# Antibody Fv designs against a DUF4314 domain-containing protein from Bacillota

Target sequence: MIDEVTAGAKVKLREKISDSVPVGSIATVLYIDDLDNVFIEWVSNGRLTSFSKKNFKSLFDMAG

Starting Fv, with VH and VL each numbered sequentially: VH: EVQLVQSGGGLVQPGRSLRLSCTASGFTFSSYEISWVRQAPGKGLEWVGFIRYKVFNYTTEYAASVKGRFTISRDDSKSIAYLQMNSLKTEDTAVYYCTRSRPPRDYWGQGTLVTVSS VL: DVVMTQSPLSLPVTPGEPASISCRSSQSPTTFDGIYLLDWYLQKPGQSPQLLIYLASNRYSGVPDRFSGSGSGTDFTLKISRVEAEDVGVYYCMQLDYRQRKTFGPGTKVDIK

Computed backbone of the complex, before any changes:
Amino acid sequence: MIDEVTAGAKVKLREKISDSVPVGSIATVLYIDDLDNVFIEWVSNGRLTSFSKKNFKSLFDMAG
Amino acid sequence: EVQLVQSGGGLVQPGRSLRLSCTASGFTFSSYEISWVRQAPGKGLEWVGFIRYKVFNYTTEYAASVKGRFTISRDDSKSIAYLQMNSLKTEDTAVYYCTRSRPPRDYWGQGTLVTVSS
Amino acid sequence: DVVMTQSPLSLPVTPGEPASISCRSSQSPTTFDGIYLLDWYLQKPGQSPQLLIYLASNRYSGVPDRFSGSGSGTDFTLKISRVEAEDVGVYYCMQLDYRQRKTFGPGTKVDIK
């Protein structure tokens, strides 16, 4: 469970969110805004998306 | 205080090259992407491209209008971002801004005029 | 490529009166959780652009509360409840796509009648 989200962190998707993004996909946290939206970039294709902090913590684990 | 101070503009003939510099202070430059935006005289804003920081392998993206001719680079040890403009066209005449503008932070350089004319 | 439009392109105003500027995006600029990557900038005469509104409706630090943003889908609006002389300039909407490419609208020039 992720307790702290920081820019530059690597995270791994633990639950399916779409057919195009496999479970286990690695992302890099780009930034967290002052509304607690967590912006990420998928390592595999460079695509940007965002999650609320609540959804982010429920869908991702820290990647070592 | 965050500052982005620009230099390197001027008058240049079509087909020639020019390099713009954007020197950052007041923040950890190596942890932020830098974008370039231009504005032709009397016209609106047009995004040119950006460069990511080291965590993202310094990857770049460019507008179609400049791809293949312009290159964005950075020197994190000097806190400088660069815009290398090759094969310049008259359509590239504009004020060029460097910016670190991502909510909730908004910082722009003062702008540098590039004039491409015979 | 995303196309942004704005209406009107020129907006003469009387100080103290409201103003409204529309922005339309050819594609909805949303993310997984449905936030809109749609910002508003003001460029005052002779100055660099400055952020007013981010993520469709959030005022940037130090922006007076007479400025408000709203909208959803592809249609967005910037409102100024009471225009002041210092509000003169060109207002741009801007969207960010999934590759972080920025597209600005053509701008709305707000000027005092």

All structures and outcomes here were computed, and none was checked by experiment.

## Asparagine in place of VL Phe32, phenylalanine in place of VL Leu96

VL Phe32, in CDR-L1, lay against the target's Ile17 and Phe51 and made a backbone hydrogen bond with its Thr49. VL Leu96, in CDR-L3, only grazed the target's Leu48. The candidate came out far behind the starting design in the prediction. No reliable pose emerged, and this pairing could not show which swap was responsible.

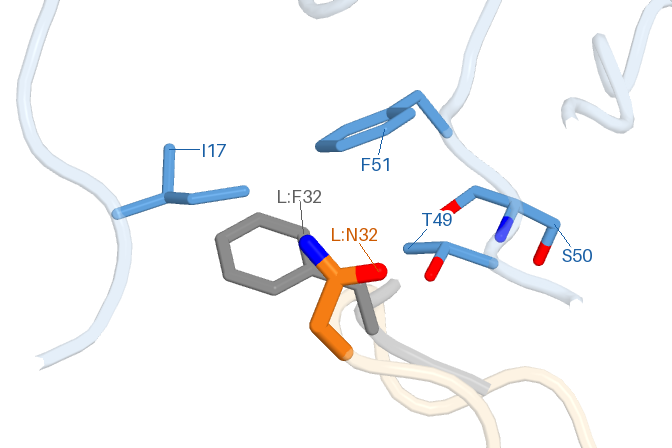
Asparagine in place of VL Phe32 near the target's Ile17, Thr49, Ser50 and Phe51, with the old side chain gray, the new one orange and target residues blue. Dashes in these pictures mark polar contacts in a single prediction; the text counts only contacts that most of the models share.

## Phenylalanine in place of VL Leu96

This candidate changed only VL Leu96, at the edge of the target's Leu48. It was far inferior by the score and also lacked a reliable pose. The swap was therefore enough by itself to disrupt the modelled complex, perhaps because the ring was too bulky for the base of CDR-L3.

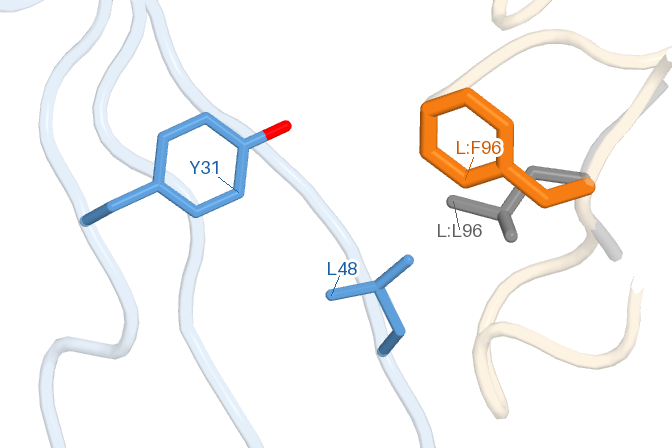
Phenylalanine in place of VL Leu96, overlaid on the earlier design's pose beside the target's Tyr31 and Leu48.

## Lysine in place of VH Pro104

VH Pro104, in CDR-H3, rested on the target's Asp34. Lysine here was computed to be favorable, and the candidate became the best design so far. The new side chain only brushed the target's Ile32, Asp33 and Asp34, while VH Val55 left the target's Gly8. A positive charge beside this acidic stretch probably helped more than the light contact suggested.

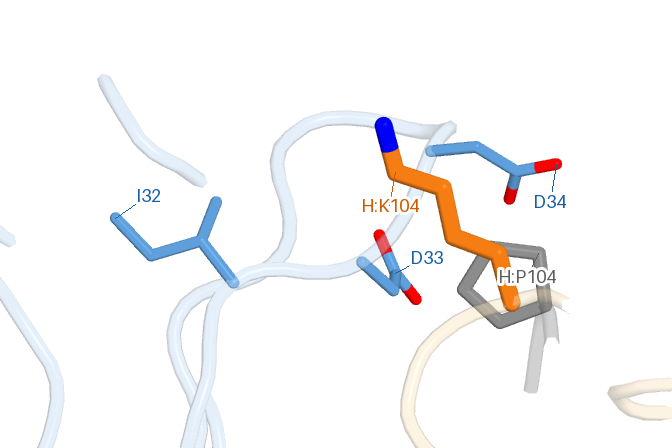
Lysine in place of VH Pro104, with the target's Ile32, Asp33 and Asp34.

## Tyrosine in place of VL Phe32, glutamine in place of VL Tyr98

VL Phe32 sat on the target's Ile17 and Phe51. VL Tyr98, in CDR-L3, leaned on the target's Arg47 and paired backbones with its Leu48. The candidate came out ahead in the prediction, and both swaps were carried forward.

VL Tyr32 kept the old contacts and also reached the target's Leu59. VL Gln98 kept its own and added a hydrogen bond to the target's Arg47, although VL Arg99 now lay near that like charge. Either the wider hydrophobic contact or the new bond could have supplied the gain.

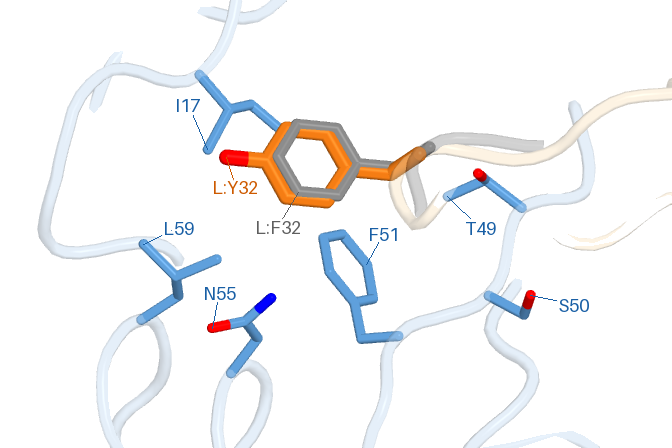
Tyrosine in place of VL Phe32, with the target's Ile17, Thr49, Phe51 and Leu59.

## Tryptophan in place of VL Leu37

VL Leu37, in CDR-L1, packed against the target's Phe39. The swap was computed to be highly unfavorable, and no dependable pose was found. The indole was probably too large for a space that leucine already filled.

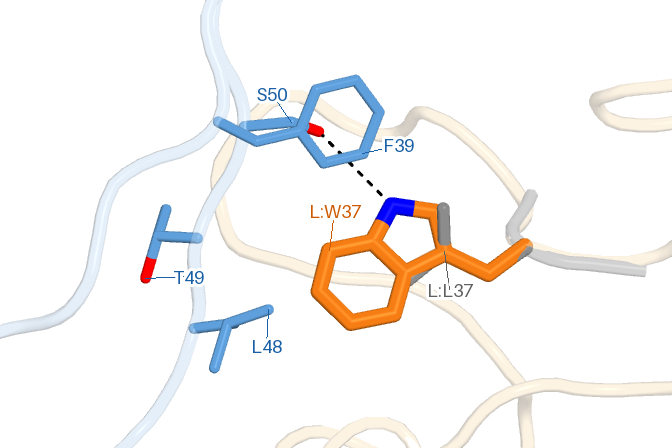
Tryptophan in place of VL Leu37, with the target's Phe39, Leu48, Thr49 and Ser50.

## Serine in place of VL Gln100

VL Gln100, in CDR-L3, hydrogen-bonded to the target's Glu41 and touched its Leu48. By the score, the candidate was about level with the best design so far, so glutamine stayed. Serine kept the bond but lost the packing, while VL Leu96 settled against the target's Leu48. The polar contact may have mattered more than side-chain length.

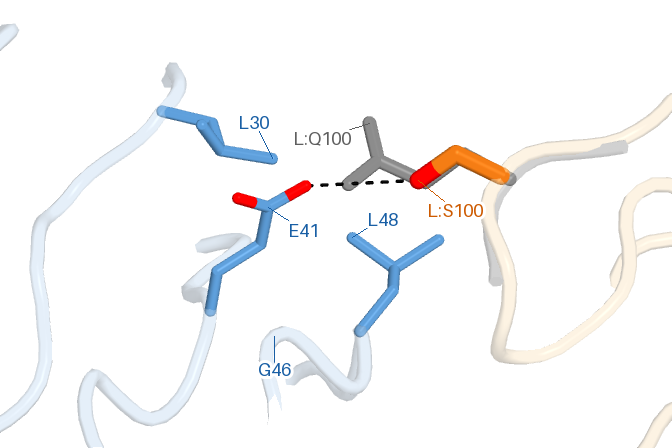
Serine in place of VL Gln100, with the target's Leu30, Glu41, Gly46 and Leu48.

## Leucine in place of VH Arg105, tyrosine in place of VL Arg99 and VL Lys102

VH Arg105 and VL Lys102, both in CDR3 loops, had no stable contact with the target. VL Arg99 hydrogen-bonded to the backbone of the target's Asn45 but sat close to its Arg47. This candidate was superior by the score and took over as the best design so far.

VL Tyr99 packed against and hydrogen-bonded to the target's Arg47. VL Tyr102 grazed the target's Tyr31, which gained a hydrogen bond and packing from VH Glu33, and VH Leu105 made no stable contact. The salt bridge from VH Arg52 to the target's Glu41 disappeared, as did VL Gln98's bond to its Arg47. Relief of charge repulsion was a plausible benefit, though no swap could be credited alone.

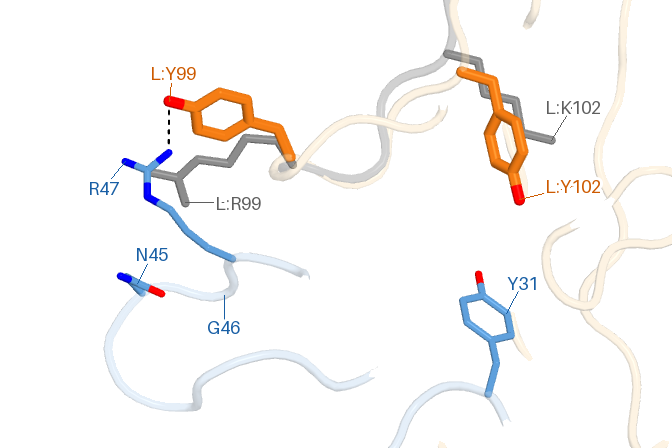
Tyrosine in place of VL Arg99 and VL Lys102, with the target's Tyr31, Asn45, Gly46 and Arg47.

## Isoleucine in place of VH Pro103, arginine in place of VL Tyr99, valine in place of VL Tyr102

VH Pro103, in CDR-H3, lay on the target's Tyr31 and Phe39. VL Tyr99 engaged the target's Arg47, and VL Tyr102 skimmed its Tyr31. The prediction put this candidate behind the best design so far.

VH Ile103 touched the target's Phe39 and Leu48, but it, VL Val102 and VH Glu33 all lacked the earlier contacts with the target's Tyr31. VL Arg99 again faced a like charge. Both changes were likely costs.

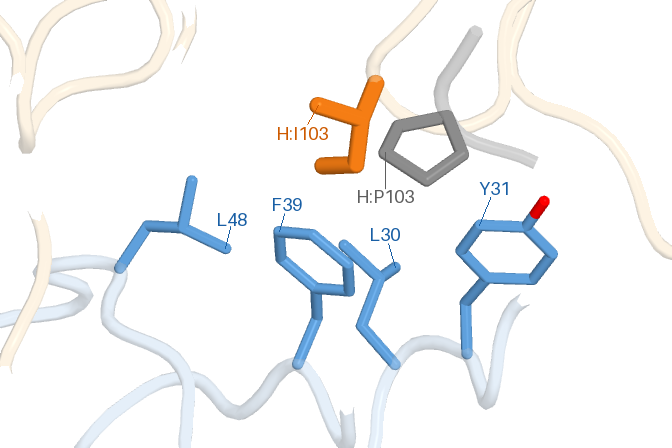
Isoleucine in place of VH Pro103, with the target's Leu30, Tyr31, Phe39 and Leu48.

## Asparagine in place of VL Tyr32, isoleucine in place of VL Leu37 and VL Tyr99

VL Tyr32 covered the target's Ile17, Phe51 and Leu59 and made backbone bonds with its Thr49 and Ser50. VL Leu37 met the target's Phe39, and VL Tyr99 its Arg47. Together the swaps were computed to be unfavorable.

VL Asn32 retained only the target's Phe51, VL Ile99 hardly reached its Arg47, and VL Ile37 still packed on its Phe39. The loss of the aromatic rings seemed the likelier cause.

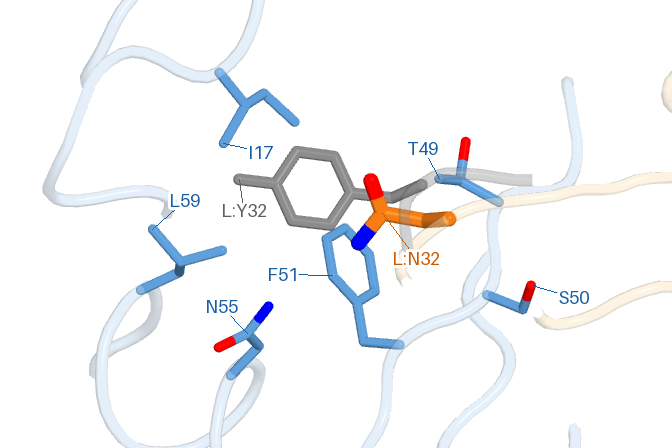
Asparagine in place of VL Tyr32, with the target's Ile17, Thr49, Ser50, Phe51 and Leu59.

## Leucine in place of VL Asp33, alanine in place of VL Ile35

In CDR-L1, VL Asp33 hydrogen-bonded to the target's Ser52 and Asn55, while VL Ile35 packed against its Asn37, Ser50 and Phe51. The candidate fell far behind in the prediction.

VL Leu33 touched only the target's Phe51, and VL Ala35 had no lasting contact. Leucine's side chain cannot accept hydrogen bonds and alanine's is short, so the loop probably lost both polar and hydrophobic support.

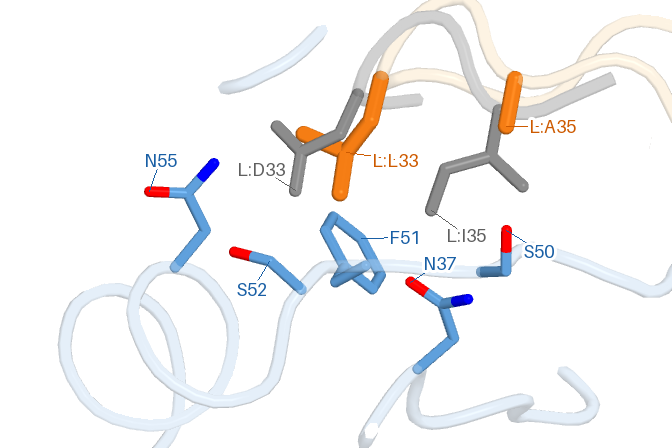
Leucine in place of VL Asp33 and alanine in place of VL Ile35, with the target's Asn37, Ser50, Phe51, Ser52 and Asn55.

## Isoleucine in place of VL Gln100

VL Gln100 now hydrogen-bonded to the target's Glu41 and Gly46 backbone and packed against its Leu48. The isoleucine candidate was inferior by the score. The new side chain made only glancing contacts, and the return of the VH Arg52 salt bridge did not compensate. Since serine had been tolerated, this position appeared to need a hydrogen-bonding group.

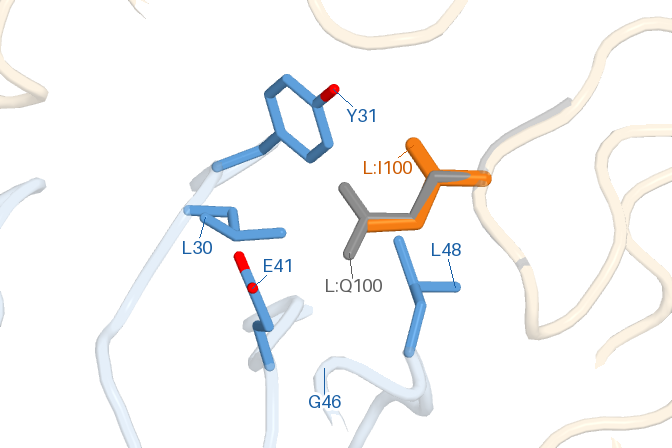
Isoleucine in place of VL Gln100, with the target's Leu30, Tyr31, Glu41, Gly46 and Leu48.

## Tyrosine in place of VH Phe56

VH Phe56, in CDR-H2, lay across the target's Ala7, Gly8, Thr28, Val29 and Leu30. Adding a hydroxyl was computed to be strongly unfavorable.

Tyrosine hydrogen-bonded to the backbone of the target's Gly8, Val29 and Leu30, but left its Ala7. Elsewhere, VL Tyr32 lost its backbone bond with the target's Thr49. Fitting the hydroxyl may have shifted the Fv, though the contacts did not explain so large a drop.

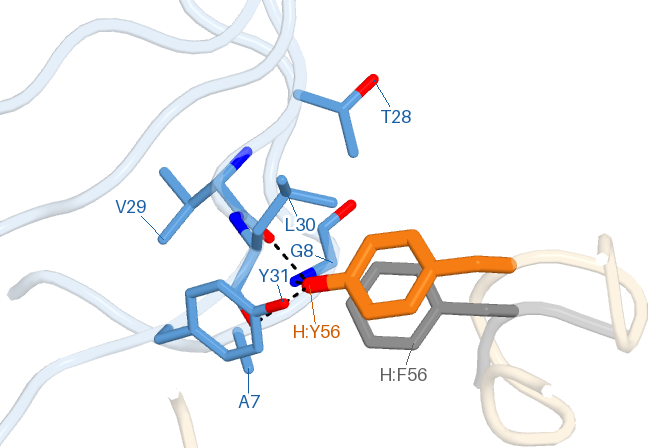
Tyrosine in place of VH Phe56, with the target's Ala7, Gly8, Thr28, Val29 and Leu30.

## Asparagine in place of VL Tyr102

VL Tyr102 made only marginal contact with the target's Tyr31. With asparagine, the design came out behind in the prediction. The smaller residue had no stable target contact, and VH Glu33 lost its hold on the target's Tyr31. The ring may have worked indirectly, by positioning its neighbors.

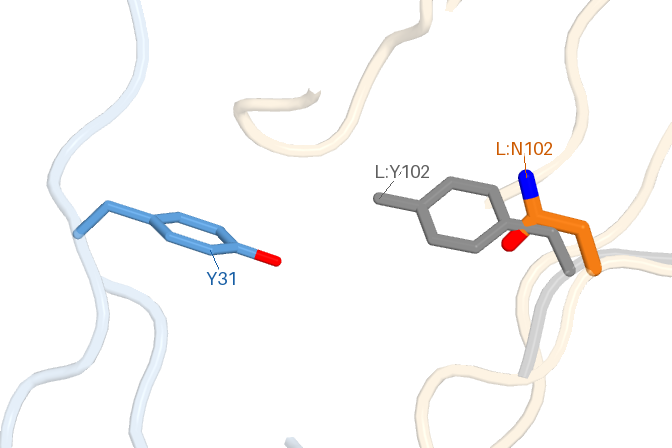
Asparagine in place of VL Tyr102, with the target's Tyr31.

## Lysine in place of VH Pro103, arginine in place of VL Leu55, leucine in place of VL Tyr99

VH Pro103 packed against the target's Tyr31 and Phe39, and VL Tyr99 against its Arg47. VL Leu55, in CDR-L2, skimmed the target's Asp33, Leu35, Asn37 and Phe39. The score rated this candidate inferior.

VL Arg55 formed a salt bridge with the target's Asp33, and both it and the VH Lys103 backbone hydrogen-bonded to the target's Tyr31. However, VH Glu33 lost that tyrosine, and VL Leu99 could only pack against the target's Arg47. The new bonds apparently did not repay these losses.

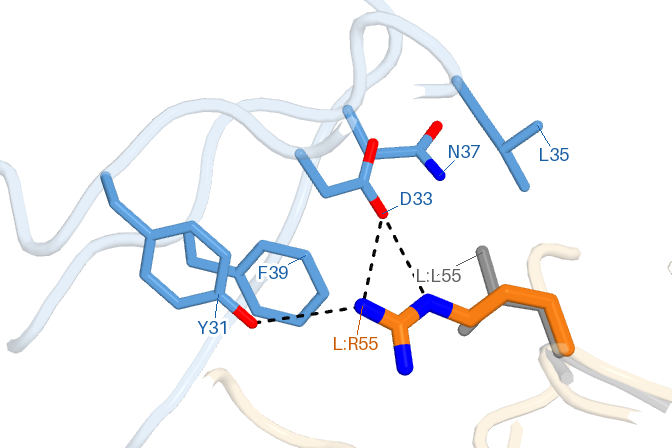
Arginine in place of VL Leu55, with the target's Tyr31, Asp33, Leu35, Asn37 and Phe39.

## Tyrosine in place of VH Phe56, proline in place of VL Asp97, glycine in place of VL Tyr99

VH Phe56 covered the patch around the target's Val29. In CDR-L3, VL Asp97 grazed the target's Leu48 and VL Tyr99 held its Arg47. The combination was far inferior by the score.

VH Tyr56 touched only the target's Thr28 and Leu30, VL Pro97 and VL Gly99 made faint contacts, and CDR-L1 lost bonds with the target's Thr49 and Ser50. The VH swap had been costly alone and probably contributed again.

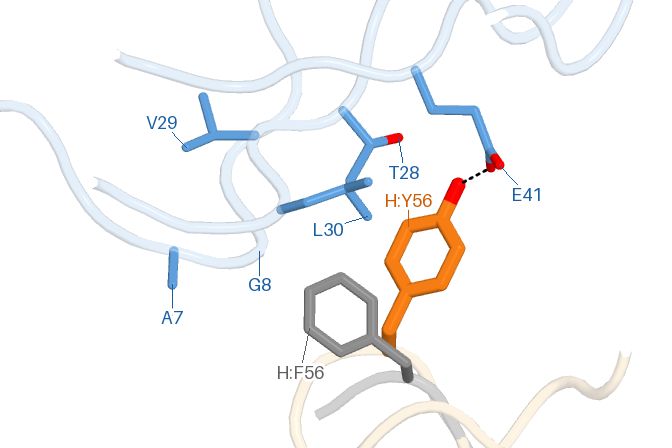
Tyrosine in place of VH Phe56, with the target's Ala7, Gly8, Thr28, Val29, Leu30 and Glu41.

## The best design and what the predictions favor

The overall best design carried VH Lys104 and Leu105 with VL Tyr32, Gln98, Tyr99 and Tyr102. It was far superior to the start by the score, with a confidently predicted interface.

Final sequence: VH: EVQLVQSGGGLVQPGRSLRLSCTASGFTFSSYEISWVRQAPGKGLEWVGFIRYKVFNYTTEYAASVKGRFTISRDDSKSIAYLQMNSLKTEDTAVYYCTRSRPKLDYWGQGTLVTVSS VL: DVVMTQSPLSLPVTPGEPASISCRSSQSPTTYDGIYLLDWYLQKPGQSPQLLIYLASNRYSGVPDRFSGSGSGTDFTLKISRVEAEDVGVYYCMQLDQYQRYTFGPGTKVDIK

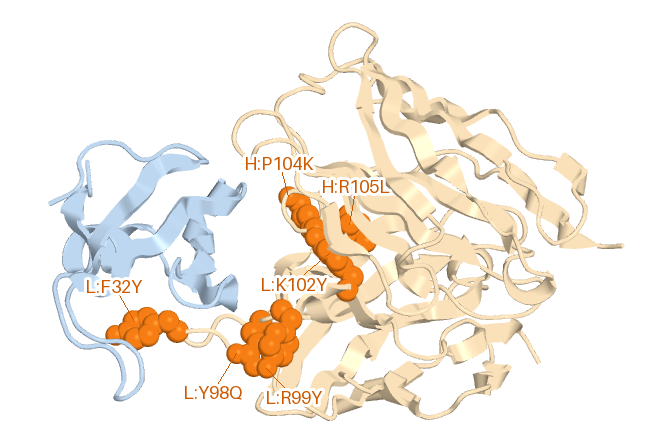
The final complex, with the target pale blue, the Fv pale orange and side chains that differ from the start as orange spheres.

In CDR-L1, the predictions favored an aromatic VL residue 32 on the target's Ile17, Phe51 and Leu59, VL Asp33 bonding to its Ser52 and Asn55, and medium-sized aliphatic residues at VL 35 and 37 near its Phe51 and Phe39. In CDR-L3, they favored tyrosine at VL 99 against the target's Arg47, a hydrogen-bond donor at VL 100 for its Glu41, and tyrosine at VL 102. The preferred VH had Phe56 on the patch around the target's Val29, Glu33 and Pro103 on its Tyr31, and Lys104, which formed a salt bridge with its Asp34 in the final model.

The predictions argued against large rings at VL 37 and 96, a hydroxyl on VH Phe56, nonpolar replacements for hydrogen-bonding side chains and, less certainly, positive charge beside the target's Arg47. Extra polar contacts were no guarantee of better predicted binding, as the salt bridge from VH Arg52 to the target's Glu41 returned in many inferior candidates.